# Covering a Greasy Helical Patch with a Nanobody

The target is a STAS domain-containing protein from Gammaproteobacteria. The site lies on its helices and poses a mixed chemical problem. I17, A20, A50, L54, A57 and F58 offer a greasy surface, and most of these side chains are small. Among them sit polar residues such as S18, S28, T49, Q53, Q61 and Q65, along with Y24 and the acidic D32. A binder has to cover the greasy part without stranding polar groups.

Target sequence: MSEDSSNVVVLGAQVDISMAGMLYQQLSSALDADGTAILDGTDTERVDTAGVQLLLAFRRQAEMQGRDWEWRNRPQCLAEAESLLGTETA

The binder is a nanobody, numbered sequentially along the chain. In the starting model, its CDR3 does much of the work: I98, F100 and L105 pack against the helices, while several backbone hydrogen bonds reach Y24, Q61 and Q65. F33 in CDR1 and A50, N56 and D58 in CDR2 cover the other side of the site.

Starting design: EVQLVESGGGLVQAGGSLRLSCAASGFTSDILFMTWYRQAPGKEREWVAAILDERNTDYADSVKGRFTISRDNSKNTVYLQMNSLKPEDTAVYYCNVIAFDDRGLLPEYWGQGTQVTVSS

Predicted structure:
Amino acid sequence: MSEDSSNVVVLGAQVDISMAGMLYQQLSSALDADGTAILDGTDTERVDTAGVQLLLAFRRQAEMQGRDWEWRNRPQCLAEAESLLGTETA
Amino acid sequence: EVQLVESGGGLVQAGGSLRLSCAASGFTSDILFMTWYRQAPGKEREWVAAILDERNTDYADSVKGRFTISRDNSKNTVYLQMNSLKPEDTAVYYCNVIAFDDRGLLPEYWGQGTQVTVSS
């Protein structure tokens, strides 16, 4: 019986300030799990400023903790949001 | 210890205003988001408003144009100005904080809540 999905965070359609609490809990759980944390952006259609900041905070924490992480299907809308804001790549 | 203390609730007539405050203390790092939720008796907790900074805010449709969220980072305090209050705004209002520190992402923190009662 596999329990590996606890390290996978499915971002869903909206990565925005209204979803920040739920996404935060999922990202935090992925950092607590063993193995590589996987961000799945397959269905993501919108990312706002808060979404970018949350994902950047996750990346920085993973790197500070020495945890491996990777994208599964990094959303194009995230790349567009980062370009408009001038932030680092999440 | 991390603490969130809400205040400013009370009884008010419909059409009136209240200003809620939530003071956060005990954090050793920067707070990313401060959020207001509310819960009426017998209902699920409902997201109301959130703030990253003065230019990055959002509101539930049911409160847009009536409620304004703001924060004072020097005091780690978030405010909710509630105008044109309606009986359906009656609820316990909760403050929520998302932050991280040198040990990693912190759990979500919630206050004890402050009661807002709007009479017709």

Every structure and every outcome below is a prediction model's view of the interface, not a laboratory measurement, and whether any of these designs really binds is unknown. Each mutant was built from the working design, meaning the best one so far, and compared with it.

## 1. L106S

L106 is in CDR3, where its backbone hydrogen-bonded to the target's Y24. The mutation replaced a greasy side chain with a small polar one.

For the L106S mutant, binding to the target probably persisted unchanged, so the working design stayed as it was. The model did not place S106 with confidence. Since the original bond came from the backbone, the side chain here may matter little.

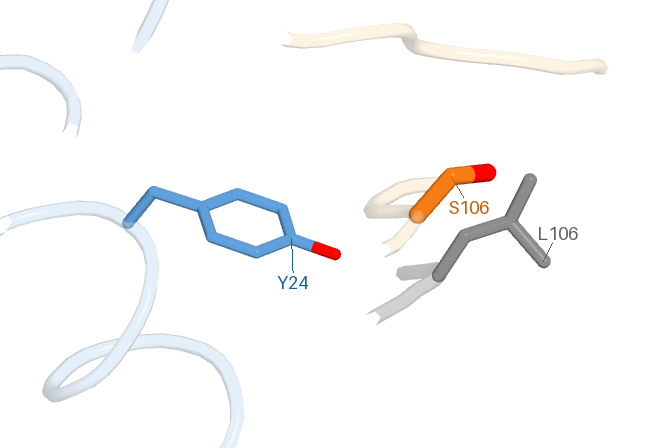
Close-up of L106S near the target's Y24, with the old side chain in gray, the new one in orange and the target in blue. In every panel, a dashed line is a polar contact in that particular model; the discussion ignores those that don't recur across predictions.

## 2. L105R

Next door in CDR3, L105 packed against Y24, S28 and Q61 of the target. The mutation put a long, positively charged side chain in its place.

With L105R, binding was expected to decrease relative to the working design, which was kept. R105 had no reliable position in the model. A likely reason is that arginine gives up leucine's greasy packing and brings a charge that prefers water.

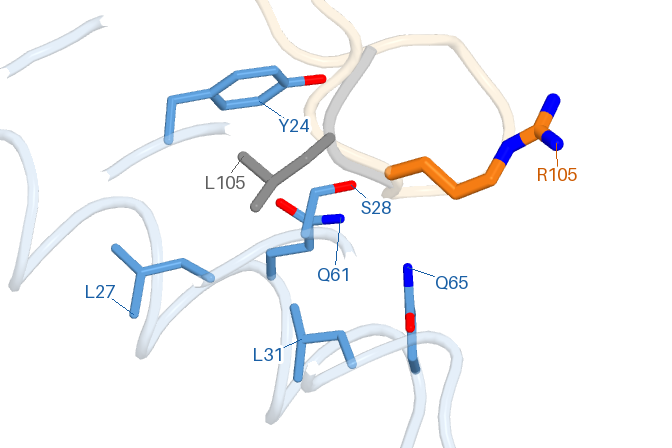
Close-up of L105R and the surrounding target residues, including Y24, S28 and Q61.

## 3. E54V and L105R

This mutant paired L105R with a CDR2 change, E54V. E54 had no steady contact with the target, while L105 still packed on Y24, S28 and Q61.

The takeaway for E54V with L105R: predicted binding deteriorated, and the working design stood. Neither new side chain was placed confidently. L105R had already been unfavorable alone, so it may account for the loss; what E54V contributed can't be told.

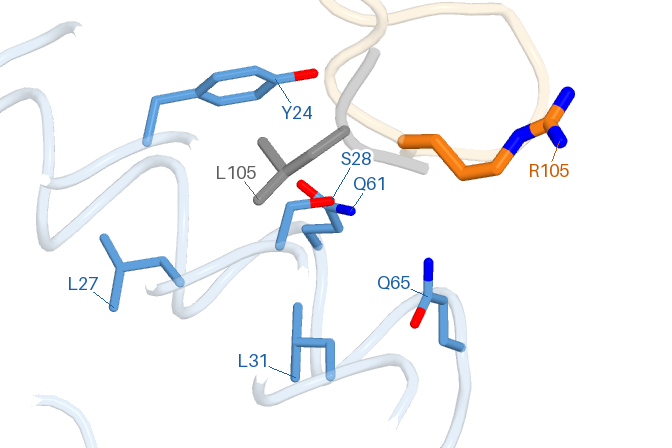
Close-up of L105R from the double mutant, with target residues including Y24, S28 and Q61.

## 4. E108F

E108, near the end of CDR3, packed on the target's Y24 and Q25 and hydrogen-bonded to Q25. The mutation exchanged its acid for a large aromatic ring.

It was E108F being evaluated, and the resulting binder was predicted to be as tight as the working design, which therefore did not change. F108 packed on G21 and Q25 instead. Perhaps the new greasy contact roughly offset the lost polar one.

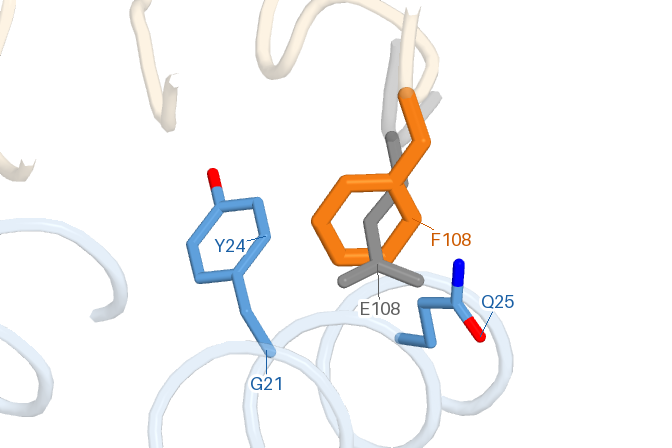
Close-up of E108F beside G21, Y24 and Q25 of the target.

## 5. F33I

F33 sits in CDR1 and packed on A20, A50 and L54 of the target. The mutation kept the position greasy but swapped a flat aromatic ring for a smaller, branched side chain.

Once F33I was introduced, the predicted interaction strengthened by a large margin, and F33I was carried forward. I33 itself made only light contact with I17, A20 and A50. Elsewhere, the binder's L32 now packed on Q53 and its L52 on T49. The smaller side chain may simply suit this crowded spot better, letting its neighbors settle closer.

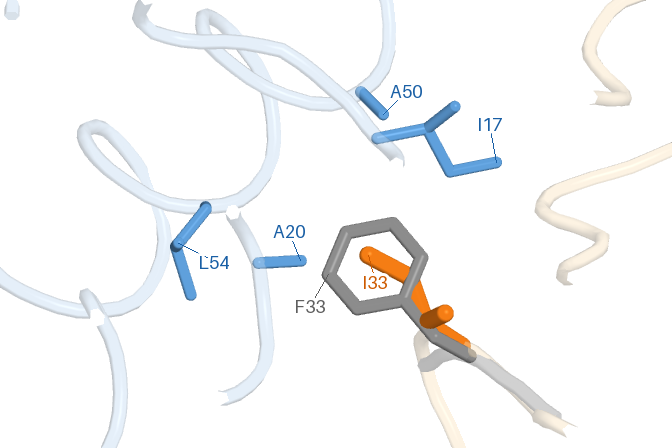
Close-up of F33I near I17, A20, A50 and L54 of the target.

## 6. D30P and L52D

Two loops changed together. D30 in CDR1 had no steady target contact; L52 in CDR2 packed on the target's T49 and A50.

For the D30P and L52D mutant, binding probably deteriorated, and the working design was retained. P30 still made no steady contact, while D52 packed on I17. I33 gained packing on A50, and L105 gained packing on A57 plus a backbone hydrogen bond to Q61. Against that, L32 lost L54, and N56 lost both its packing on T49 and its hydrogen bond there. An acid beside greasy I17 is a plausible liability, but the pair can't be separated.

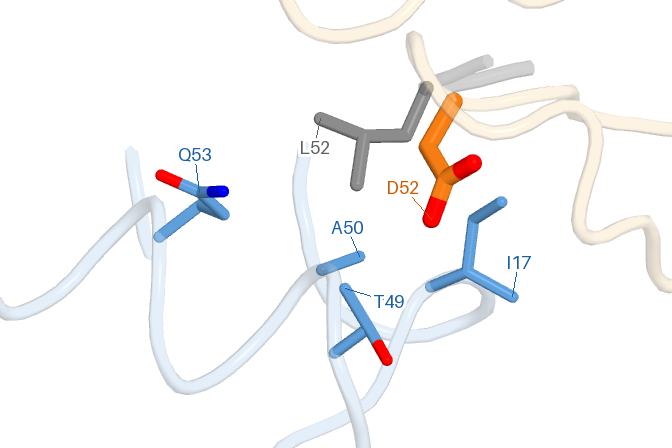
Close-up of L52D near I17, T49, A50 and Q53 of the target.

## 7. L105R in the new background

L105R was now tried in the design carrying I33. Here L105 packed on S28, L31 and Q61 of the target.

With L105R, binding was expected to decrease greatly relative to the working design, which remained in place. Once again, the model found no dependable position for R105. The same inference holds as before: a charged side chain is a poor substitute for leucine's greasy one.

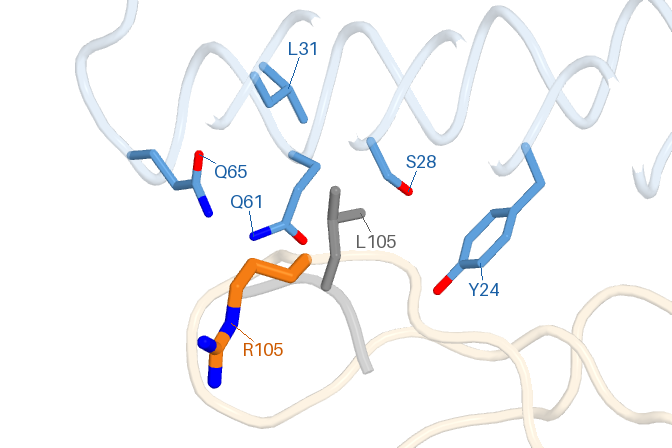
Close-up of L105R laid onto the earlier design's pose, with target residues including S28, L31 and Q61.

## 8. L52D and L105R

This mutant joined two mutations already seen in other settings. L52 packed on T49 and A50, and L105 on S28, L31 and Q61.

The takeaway for L52D with L105R: predicted binding deteriorated severely, leaving the working design untouched. Neither D52 nor R105 settled into a trustworthy position. Both mutations trade grease for charge, but L105R alone had fared just as badly in this background, so any added harm from L52D is unclear.

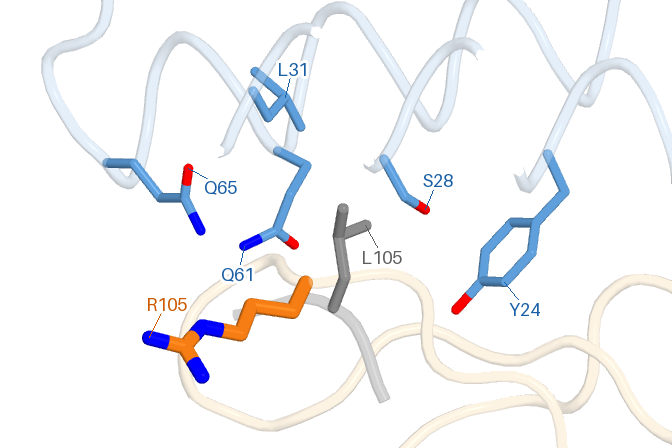
Close-up of L105R from the double mutant, laid onto the earlier design's pose near S28, L31 and Q61 of the target.

## 9. F100N

F100, in CDR3, had the broadest greasy contact in the interface, packing on Y24, L54, A57, F58 and Q61 of the target. Asparagine is smaller and polar.

It was F100N being evaluated, and the resulting binder was predicted to be far looser than the working design, which was kept. N100 only grazed A57 and R60. Contacts also vanished elsewhere: D58 with I17, the A99 backbone with Y24, and L105 with S28. Asparagine probably can't replace the greasy surface that the aromatic ring covered.

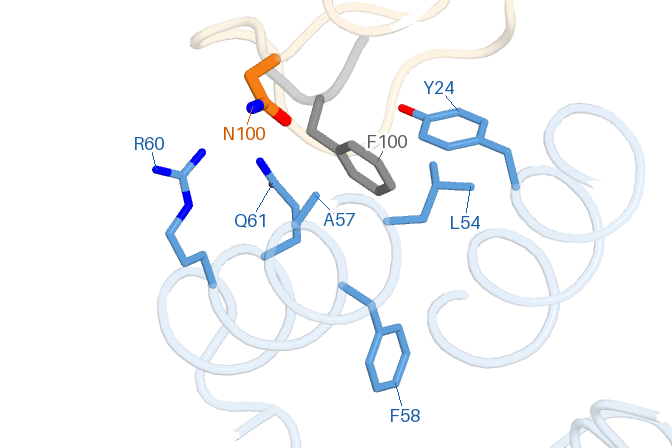
Close-up of F100N among Y24, L54, A57, F58, R60 and Q61 of the target.

## 10. G104F and L106I

Two more CDR3 positions changed at once. G104 lay lightly against the target's Q61 and Q65, and the L106 backbone hydrogen-bonded to Y24.

Once G104F and L106I were introduced, the predicted interaction strengthened, and both were carried forward. The contacts don't explain why: F104 had no steady target contact, I106 touched Y24 only lightly, and L105 lost its packing on S28. Nor can the gain be assigned to either mutation.

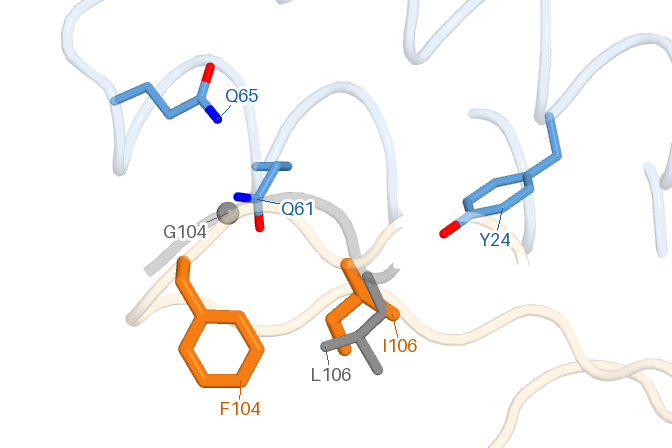
Close-up of G104F and L106I near Y24, Q61 and Q65 of the target.

## 11. I33M and A50L

I33 in CDR1 lightly touched I17, A20 and A50 of the target, and the binder's own A50, in CDR2, packed on I17. Both mutations brought in longer, still greasy side chains.

For the I33M and A50L mutant, binding probably deteriorated by a wide margin, so the working design held its place. The model was unsure where either new side chain belonged. Extra bulk may be hard to fit here, though the mutant doesn't show which position is to blame.

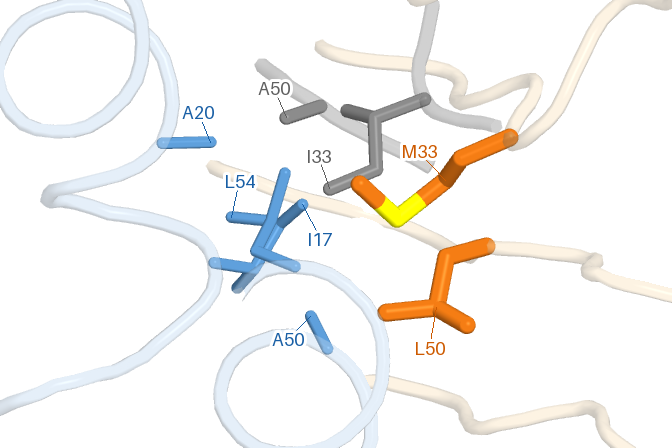
Close-up of I33M and A50L near I17, A20, A50 and L54 of the target.

## 12. D53S and L105R

D53 in CDR2 made no steady target contact. L105 now packed on the target's Q65.

With D53S and L105R together, binding was expected to decrease sharply relative to the working design, which was not replaced. S53 still had no steady contact, but R105 now packed on the target's D32 and formed a salt bridge with it. That attraction evidently did not rescue the prediction; the mutant alone can't say which mutation cost more.

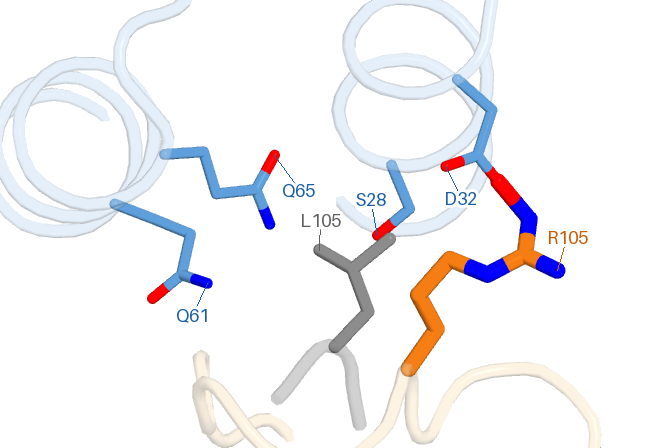
Close-up of L105R from the double mutant, near S28, D32, Q61 and Q65 of the target.

## 13. D53S

Here the CDR2 mutation stood alone. It replaced an acid with a small, uncharged polar residue at a position without steady target contact.

The takeaway for D53S: predicted binding deteriorated greatly, and the working design carried on. S53 made no steady contact either, so the contacts offer no explanation. An indirect effect, perhaps of the lost negative charge on the loop, is possible but unproven.

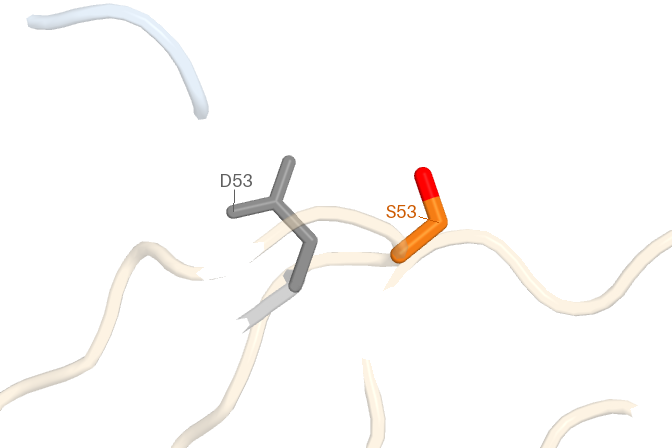
Close-up of D53S, with the old binder laid onto the new pose and no target residue close enough to be drawn.

## 14. F100R

F100 still packed on Y24, L54, A57, F58 and Q61 of the target. This time the ring gave way to a long, charged side chain.

It was F100R being evaluated, and the resulting binder was predicted to be far looser than the working design, which stayed. R100 could not be placed with confidence. Arginine has length, but its charge is likely unwelcome where an aromatic ring covered L54, A57 and F58.

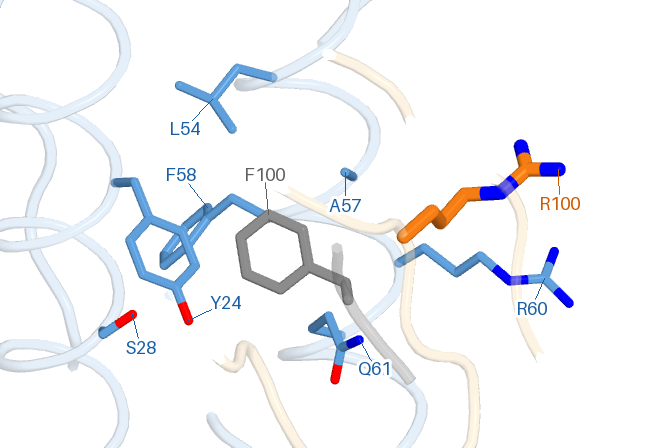
Close-up of F100R among target residues including Y24, L54, A57, F58 and Q61.

## 15. I33Y

I33 touched I17, A20 and A50 only lightly. Tyrosine restored an aromatic ring at this position and added a hydroxyl.

Once I33Y was introduced, the predicted interaction weakened severely, and the working design was kept. Yet Y33 packed on I17 and A20, and its side chain hydrogen-bonded to the backbone of I17. D102 gained a backbone hydrogen bond to Q61, and F104 packed on Y24 and L27. In exchange, L32 lost Q53 and L54, and I98 lost A20. The larger ring may have displaced better-placed neighbors.

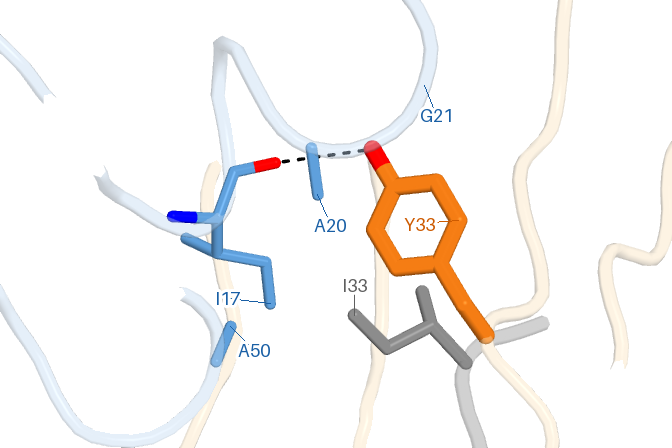
Close-up of I33Y near I17, A20, G21 and A50 of the target.

## 16. N56Y and A99R

N56 in CDR2 packed on the target's T49, and the backbone of A99 in CDR3 hydrogen-bonded to Y24. Both mutations introduced much larger side chains.

For the N56Y and A99R mutant, binding probably deteriorated by a large margin, and the working design was unchanged. Y56 packed on I17, D48 and T49, while R99 merely brushed Y24. F104 gained Y24 and L27, and F100 traded Q61 for Q53, but L32 lost Q53 and L54. Added bulk may have shifted the interface; the two mutations can't be judged apart.

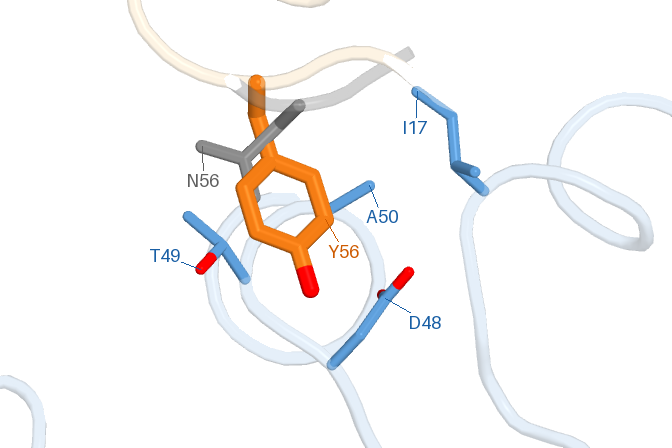
Close-up of N56Y near I17, D48, T49 and A50 of the target.

## The final design

The best design overall carries F33I, G104F and L106I, and its binding is predicted to be far better than that of the starting nanobody.

Final design: EVQLVESGGGLVQAGGSLRLSCAASGFTSDILIMTWYRQAPGKEREWVAAILDERNTDYADSVKGRFTISRDNSKNTVYLQMNSLKPEDTAVYYCNVIAFDDRFLIPEYWGQGTQVTVSS

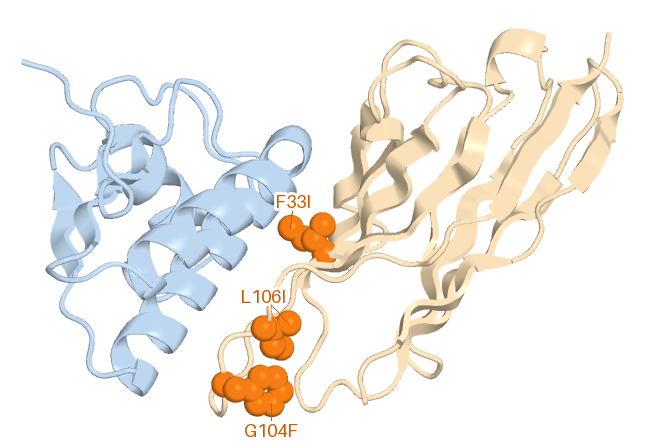
The whole final complex, with the target in pale blue, the binder in pale orange and the side chains that differ from the start as orange spheres.

## What this target wants from a binder

The predictions favor a greasy core with carefully chosen sizes. Position 100 should stay a phenylalanine, covering Y24, L54, A57 and F58 of the target; polar asparagine and charged arginine both fared far worse. Position 105 should stay a leucine: arginine lost ground alone in two backgrounds, and no combination containing it did well, even with a salt bridge to D32.

At position 33, isoleucine was favored over both aromatic residues tried. Methionine also did poorly there, but only alongside A50L, so that verdict is shared. Keeping L32 packed on Q53 and L54 also looks worthwhile, since several weaker mutants lost some of that contact.

Some advice is less certain. D53 is best left alone, although its contacts don't show why. L52, N56 and A99 are safer unchanged, but they were altered only in combinations. Positions 106 and 108 seemed more tolerant in the starting background, and F104 with I106 helped as a pair.

Above all, avoid putting charge where a greasy side chain meets the helices, and don't assume that extra contacts mean a better binder: I33Y gained several and was still predicted to be far worse.